# Mutations at the interface of a minibinder for PolC-type DNA polymerase III

The starting design is a 66-residue helical minibinder that rests its first, second and fourth helices against the target, a PolC-type DNA polymerase III sequence from Mycobacteriaceae. All structures and effects described here come from computational prediction rather than measurement.

Target sequence: MNFTTIDFETANPNYASVCAIGWTTVRDGRIEQQGSWLCRPPAGHRQFNSRNVQIHGISAATVAAEPTFEDRIPDLLALLSNGLPVIAHNAKFDMNVLRQALAACSRSHDVATHYCTMEWSRILLPELPKHRLPNVCEHYDIKLDNHHEAGSDALAAAKIALCLAETAEAATIAELDATATRRRYRRYG

Starting design: VDFTERDIDNNPEFFVLYFLDEMEKKGVSDEDIVSEFIEELKFQGVSDEDLIEEAIEELKEFLSRQ

Modelled complex:
């Protein structure tokens, strides 16, 4: 199992307003590195909505002395280009955030291969009524003490991917995805 | 259309945040917010009654914190 998980937090409801980036690298089925980067959102998207702050605790004051998202782009792109598949829990959200935050900085980056632990969980754990991050964590007894902190959420998504691989009896991300694809076709068509 | 029913089910909290931000931009009064939210869910094609109820509870929770 070799992969990278990511998670974004946004300062306001605009997808471009990234204020935190969480990540975990997994190599040979082991968590290799994990962390998070705080940032000031891209120019033009730097307002903090009080409702977003209430959810994740990151305010304008929290990131006032941090690098900008623009300053974080080289490290982010190096992470996304490390040769590992990119995974997120509800990956459609995180890919939208990535695309729009980069576009706000006149940049783009094509993540050729990405996967969603929420989609895999929906297929492989159909008995669960919900497949949001806390629901799947509870199912696998994964501790999630700091939900909505980007590093903690990315780490939780990495642990979920490892547990899903065990559930699917898969040795690689490609085998996990192939098993989920086969079960999707049996169920729907 | 910006959101599918699955998008909203995956993250109802984000959908509510997006909706409230849009209503503030349009100047919609607090008394109209709940009815506008129900119409927005219908416009987005949401028919799951449990999801609709959950999303309305999320909306009301944010409104009560003012």
């Amino acid at each position: 199992m070799n992969f990278t998980t990511i998670d974004f937090e946004t300062a306001n409801p605009n997808y471009a307003s990234v204020c935190a980036i969480g990540w975990t690298t997994v190599r040979d089925g082991r968590i290799e590195q994990q962390g998070s980067w705080l940032c000031r959102p891209p120019a033009g998207h730097r307002q903090f909505n009080s409702r977003n702050v209430q959810i994740h605790g990151i305010s304008a004051a929290t990131v006032a002395a941090e690098p900008t998202f623009e300053d974080r782009i080289p490290d982010l792109l190096a992470l996304l280009s490390n040769g590992l598949p990119v995974i997120a829990h509800n990956a459609k959200f995180d890919m939208n955030v990535l695309r729009q935050a980069l576009a706000a900085c006149s940049r783009s980056h094509d993540v050729a291969t990405h996967y969603c632990t929420m989609e895999w969980s929906r297929i492989l754990l159909p008995e669960l009524p919900k497949h949001r991050l806390p629901n799947v964590c509870e199912h696998y007894d994964i501790k999630l003490d700091n939900h909505h902190e980007a590093g903690s959420d990315a780490l939780a998504a990495a642990k979920i991917a490892l547990c899903l691989a065990e559930t699917a009896e898969a040795a690689t991300i490609a085998e996990l995805d192939a098993t989920a694809t086969r079960r999707r076709y049996r169920r729907y068509g | 259309v910006d959101f599918t029913e699955r998008d909203i089910d995956n993250n109802p909290e984000f959908f509510v945040l997006y909706f409230l931000d849009e209503m503030e931009k349009k100047g919609v009064s607090d008394e109209d917010i709940v009815s506008e939210f129900i119409e927005e869910l219908k416009f987005q094609g949401v028919s799951d009654e449990d999801l609709i109820e959950e999303a309305i509870e999320e909306l009301k929770e944010f409104l009560s914190r003012q």

The binder's first helix is largely polar, forming salt bridges from R6 to target E119, from D7 to target K92, and from D9 to target K130 and R132. On the second helix, P12 lies against target R132, F14 meets target P13, Y15 and F93, and L17 covers target R51 and I55. The fourth helix pairs E54 with target K130 and R132 and sets F62 against target R51 and I55.

Every mutation is in the binder. Each trial is built on and compared with the reference, the best design up to that point.

## Trial 1: N10D, A55V, Q66D

N10, on the first helix, touches target N90 and M118 and hydrogen-bonds to target R122. A55 has no steady target contact, and the terminal Q66 grazes target R51. The three mutations are expected to improve binding, and the variant becomes the reference.

D10 keeps the M118 contact and forms a salt bridge with target R122, while D66 forms another with target R51. V55 stays off the interface. Elsewhere, E13 gains a hydrogen bond to target H148 and E54 loses its bridge to target K130. Pairing acids with two arginines plausibly explains the gain, though neither pair is tested alone.

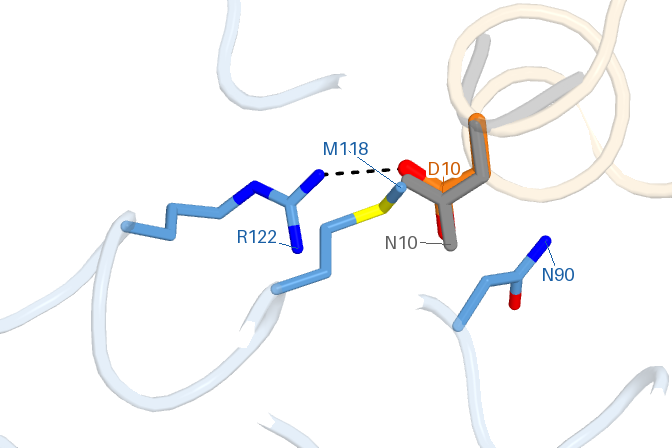
N10D beside target N90, M118 and R122, with the old side chain in gray, the new one in orange and target residues in blue. Here and below, any dashes link polar atoms that lie close in one sampled model; a bond that most other predictions lack is treated as absent in the text.

## Trial 2: E13L, F14P, D21E

All three positions lie on the second helix. E13 contacts target I55 and H148, F14 sits against target P13, Y15 and F93, and D21 touches target P13. Relative to the reference, the set is likely to be highly detrimental to binding.

No reliable pose emerges. Proline removes the aromatic ring and can distort a helix, making F14P a reasonable suspect among the three.

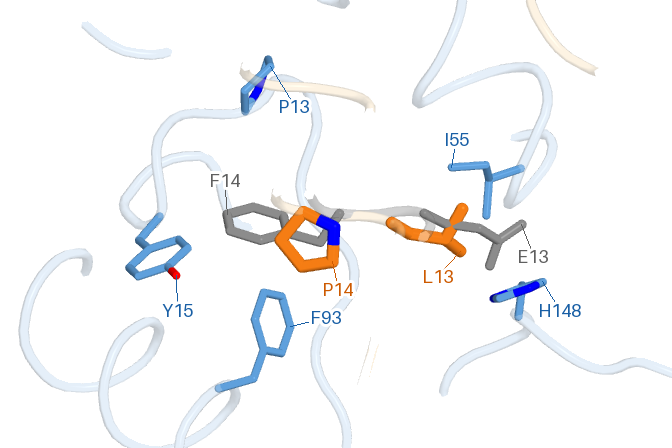
F14P and E13L with target P13, Y15, I55, F93 and H148.

## Trial 3: N11D, E13T, E54R

Loop residue N11 brushes target N90 and F93, E13 contacts target I55 and H148, and E54 bridges to target R132. The substitutions sharply reduce predicted affinity.

D11 only grazes target N90, and T13 keeps the I55 contact without the hydrogen bond. R54 places a positive charge beside target R132, and this switch from attraction to repulsion may account for much of the loss.

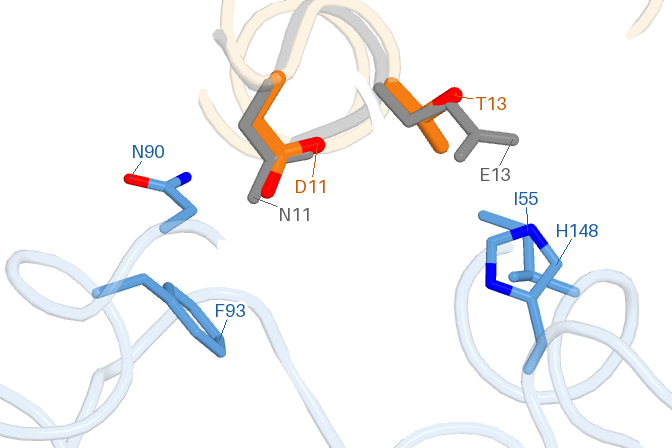
E13T and N11D with target I55, N90, F93 and H148.

## Trial 4: D48S, R65K, D66E

D48 is a loop residue away from the interface. R65 lies against target Q54 and hydrogen-bonds to it, and D66 pairs with target R51. By the model's reckoning, the variant binds about as well as the reference, which is retained.

K65 still touches target Q54 without the hydrogen bond, F62 gains contact with the same residue, and E66 preserves the salt bridge. These conservative exchanges seem to leave the binder's tail working much as before.

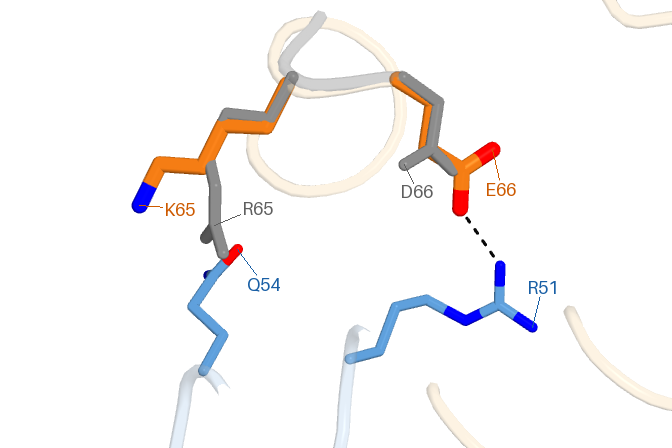
R65K and D66E with target R51 and Q54.

## Trial 5: D21W, E49K, E58R

D21 touches only target P13, while E49 and E58, on the fourth helix, have no steady partners. With these mutations, predicted binding appears enhanced, and all three are carried forward.

W21 spreads across target N12, P13, Q47 and N49. K49 makes no contact, R58 brings a like charge near target R132, and R65 loses its hydrogen bond to target Q54. The tryptophan is the likeliest source of the gain, since its broad ring covers loop surface that aspartate cannot reach.

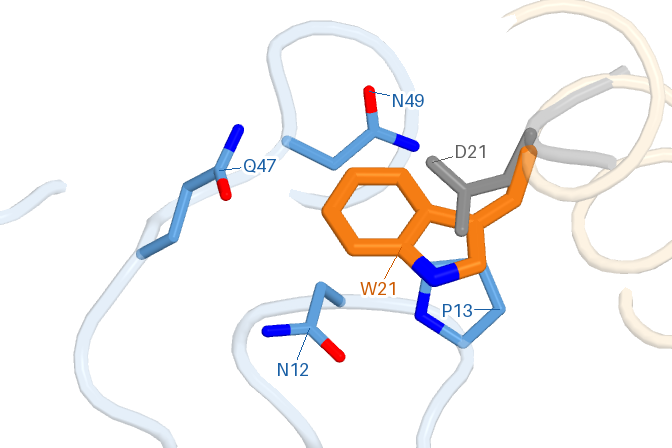
D21W with target N12, P13, Q47 and N49.

## Trial 6: N11I, P12A, E54D

Consider changes to N11, which skims target N90 and F93, and to P12 and E54, which both engage target R132. Relative to the reference, predicted affinity is greatly lowered.

The variant has no dependable pose. Alanine lacks the ring that starts the second helix, and aspartate has a shorter reach than glutamate, so two supports for target R132 may weaken together.

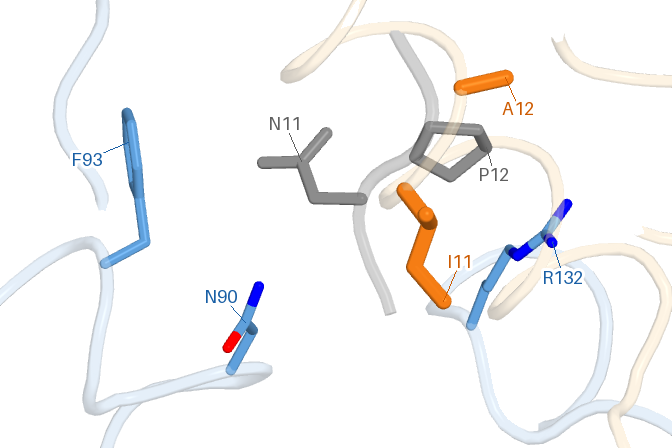
N11I and P12A laid onto the reference pose, with target N90, F93 and R132.

## Trial 7: D7E, P12S, L20F

D7 bridges to target K92, P12 rests on target R132, and L20 lies against target R51. These mutations are expected to weaken binding severely.

E7 keeps the bridge, F20 still meets target R51, and S12 hydrogen-bonds to target R132. N11 also gains a hydrogen bond to target N90. The contacts do not explain so large a loss, although proline's rigidity may matter, as position 12 also changes in trial 6.

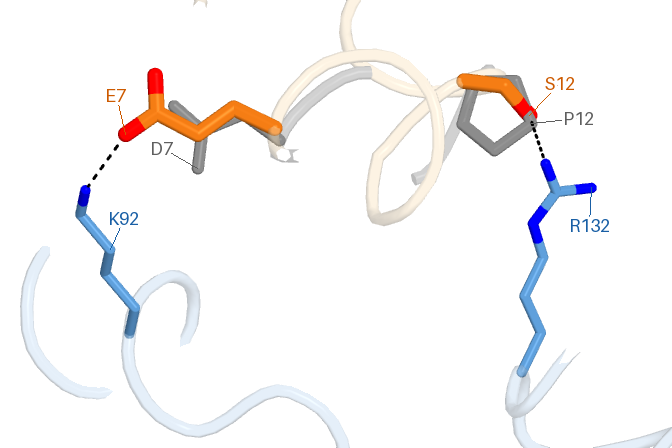
D7E and P12S with target K92 and R132.

## Trial 8: E13K, L20I, E54Q

E13 contacts target I55 and H148, L20 touches target R51, and E54 pairs with target R132. The combination is likely to be detrimental to binding compared with the reference.

K13 and I20 retain their predecessors' contacts, and R58 no longer crowds target R132. Q54 of the binder, however, offers that arginine only a hydrogen bond. Losing the charge pair is a plausible cause, consistent with the setback in trial 3.

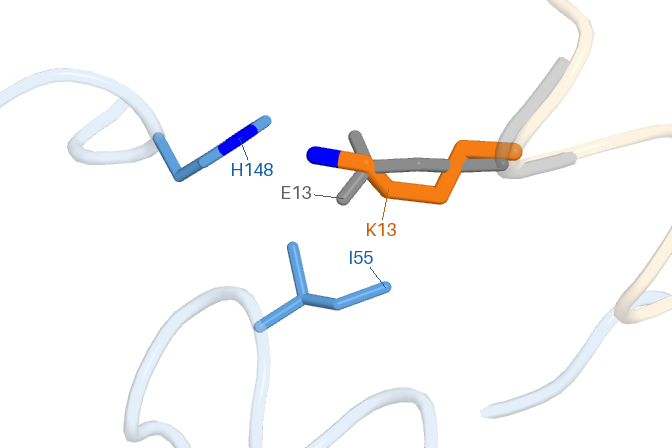
E13K with target I55 and H148.

## Trial 9: R58I, R65K, D66Q

R58 sits near the like charge of target R132, R65 now only skims target Q54, and D66 bridges to target R51. The substitutions are roughly neutral for predicted affinity, so the reference stands.

I58 leaves the interface, K65 rests on target Q54, and Q66 gives up the bridge. E13 also loses its bond to target H148. Relief of repulsion may offset the lost contacts, or each effect may simply be small.

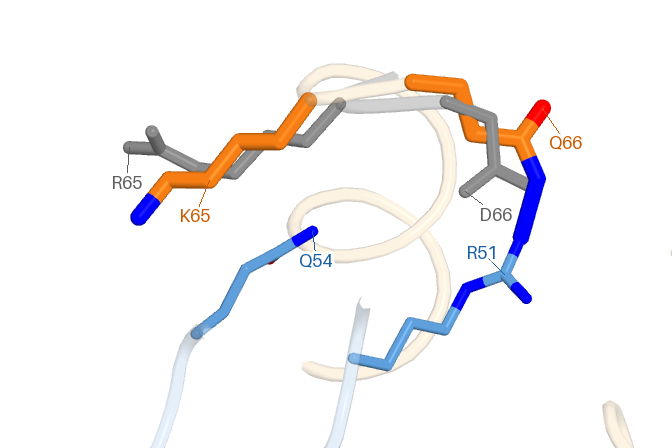
R65K and D66Q with target R51 and Q54.

## Trial 10: D9E, D10M, E13Y

D9 bridges to target K130 and R132 and makes a backbone hydrogen bond with the latter. D10 contacts target M118 and R122, and E13 contacts target I55 and H148. The model rates this variant a far weaker binder than the reference.

Its placement is uncertain. Lengthening one acid and removing the next could disrupt the first helix's charge pairing, and the bulky tyrosine may add to the damage.

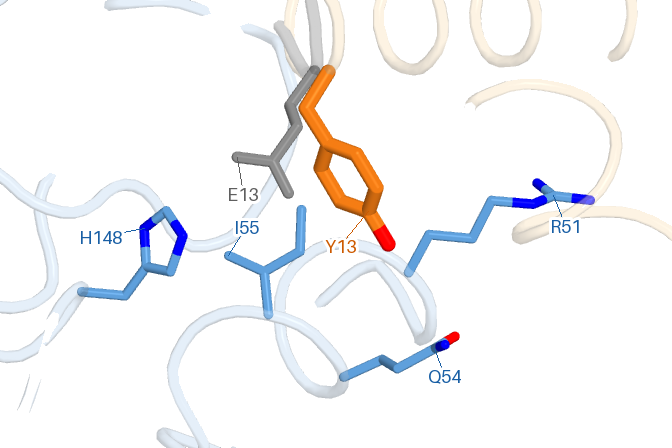
E13Y laid onto the reference pose, with target R51, Q54, I55 and H148.

## Trial 11: R6K, D10F, F62Q

In the reference, R6 lies against target R122, close to its positive charge and that of target R184. D10 pairs with target R122, and F62 covers target R51 and I55. With these mutations, modelled binding appears much diminished.

K6 loses contact, Q62 only grazes its partners, and F10 shifts to target N90 and K92. D9 loses both salt bridges. As in trial 10, removing the acid at position 10 may unseat the first helix.

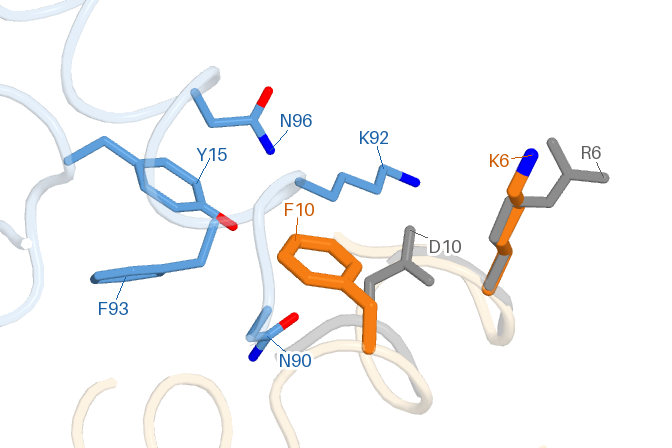
D10F and R6K, with the old binder laid onto the new pose, beside target Y15, N90, K92, F93 and N96.

## Trial 12: P12L, E13L, L17V

Consider three second-helix positions: P12 against target R132, E13 against target I55 and H148, and L17 against target R51 and I55. Computed affinity falls far below that of the reference.

No trustworthy pose is found. Another proline replacement accompanies a large loss, and valine, shorter and less suited to helices than leucine, may also fit poorly.

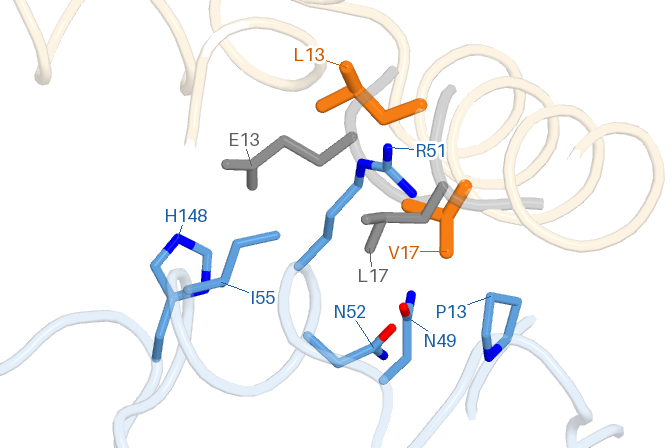
L17V and E13L laid onto the reference pose, with target P13, N49, R51, N52, I55 and H148.

## Trial 13: R6Y, N11Q, L17N

R6 leans on target R122, N11 lightly touches target N90 and F93, and L17 covers target R51 and I55. The mutations are expected to weaken binding greatly.

The pose is again unresolved. Polar asparagine is probably a poor match for target I55 and the aliphatic part of target R51, though the other two changes may contribute.

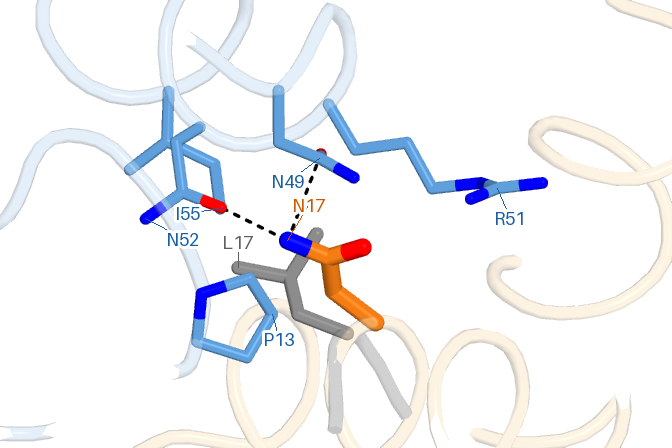
L17N with target P13, N49, R51, N52 and I55.

## Trial 14: N11L, E13I, R65T

N11 skims target N90 and F93, E13 contacts target I55 and H148, and R65 brushes target Q54. Relative to the reference, the set is likely to be neutral for binding, and it is not adopted.

L11 settles against target F93, and T65 remains marginal. I13 keeps the contact with target I55, while L17 loses it. The hydrogen bond to target H148 seems dispensable, suggesting that earlier losses involving position 13 owe much to the accompanying mutations.

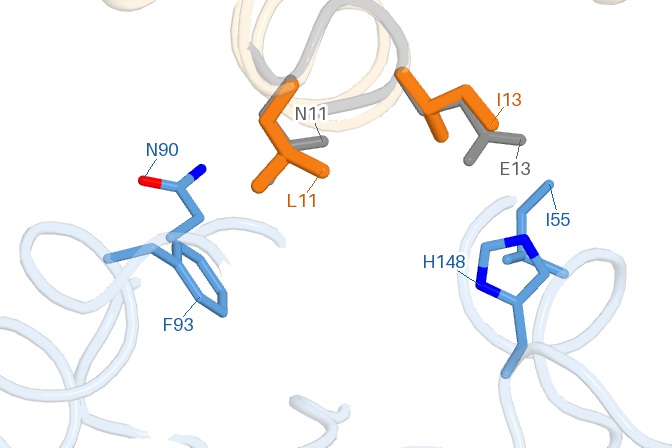
E13I and N11L with target I55, N90, F93 and H148.

## Trial 15: N11D, S29P, K60E

N11 has only glancing contact with target N90 and F93, and neither S29, in a loop, nor K60, on the fourth helix, has a steady partner. The substitutions leave predicted affinity about the same, and the reference is kept.

D11 grazes target N90, and the others stay off the interface. This tolerance of N11D points to E13T or E54R as the problem in trial 3.

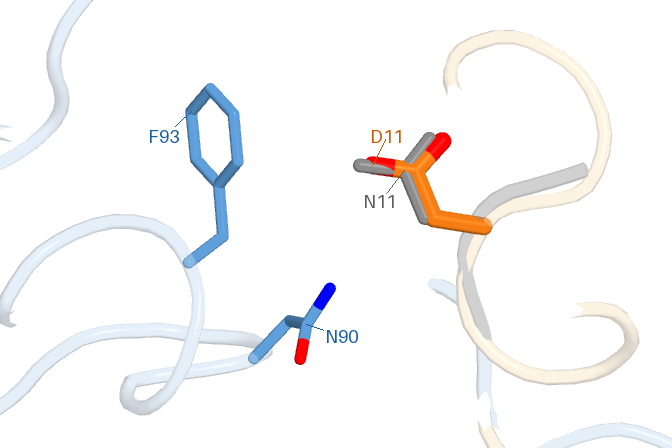
N11D with target N90 and F93.

## Trial 16: F14K, L17F, E54K

F14 sits against target P13, Y15 and F93, L17 covers target R51 and I55, and E54 bridges to target R132. By the model's reckoning, the variant is a much weaker binder than the reference.

It has no credible pose. One lysine enters a nonpolar patch, another reverses the charge facing target R132, and phenylalanine may crowd the leucine's site. Any of these could be responsible.

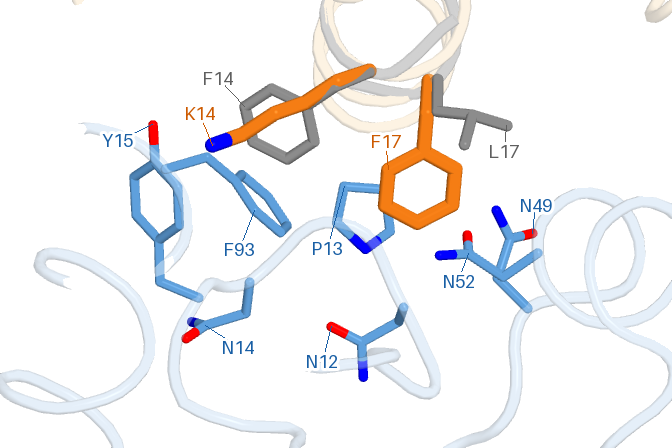
F14K and L17F laid onto the reference pose, with target N12, P13, N14, Y15, N49, N52 and F93.

## Trial 17: V1Q, Y18W, F62Q

V1 has no steady contact, Y18 on the second helix touches target P13, and F62 covers target R51 and I55. In the presence of these mutations, predicted binding appears enhanced, and the variant becomes the reference.

Q1 brushes target Y15, W18 stays on target P13, and Q62 both rests on and hydrogen-bonds to target R51. D7 packs against target K92 again, and L17 reaches target N52. The larger ring and new hydrogen bond may both help. F62Q also occurs in trial 11, so its value may depend on an intact first-helix interface.

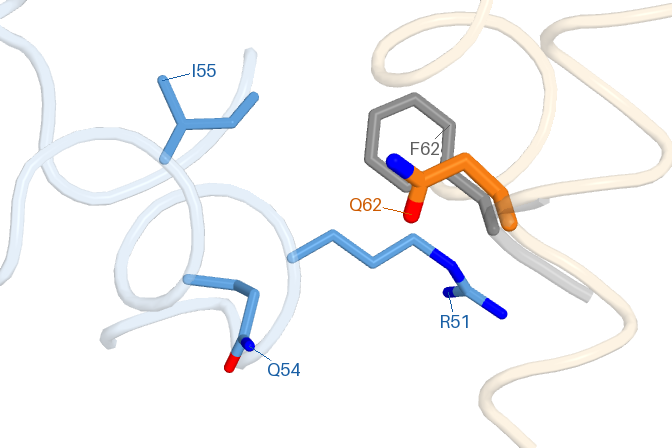
F62Q with target R51, Q54 and I55.

## The best design and what the target favors

The best design is the trial 17 variant, which has a confidently modelled interface and is predicted to bind far better than the start. It carries V1Q, N10D, Y18W, D21W, E49K, A55V, E58R, F62Q and Q66D.

Final design: QDFTERDIDDNPEFFVLWFLWEMEKKGVSDEDIVSEFIEELKFQGVSDKDLIEEVIERLKEQLSRD

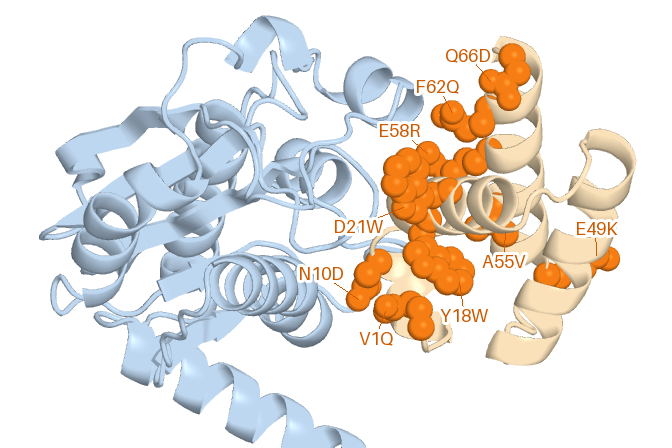
The final complex, with the target in pale blue, the binder in pale orange and side chains that differ from the start as orange spheres.

Because mutations always come in threes, preferences at single positions remain inferences. The predictions favor acids facing the target's basic residues: binder D7 at K92, D9 at K130 and R132, D10 at R122, and E54 at R132. They also favor a nonpolar face on the binder's second helix, with P12 against target R132, F14 in the patch formed by target P13, Y15 and F93, L17 over target R51 and I55, and tryptophans at 18 and 21 around target P13. Target R51 accepts polar partners from binder Q62 and D66, although the latter seems optional.

Binder positions 11, 13 and 65 tolerate some variation. The predictions argue against replacing binder P12, F14 or L17, putting a hydrophobic residue at position 10, or shortening, neutralizing or reversing the acid at position 54.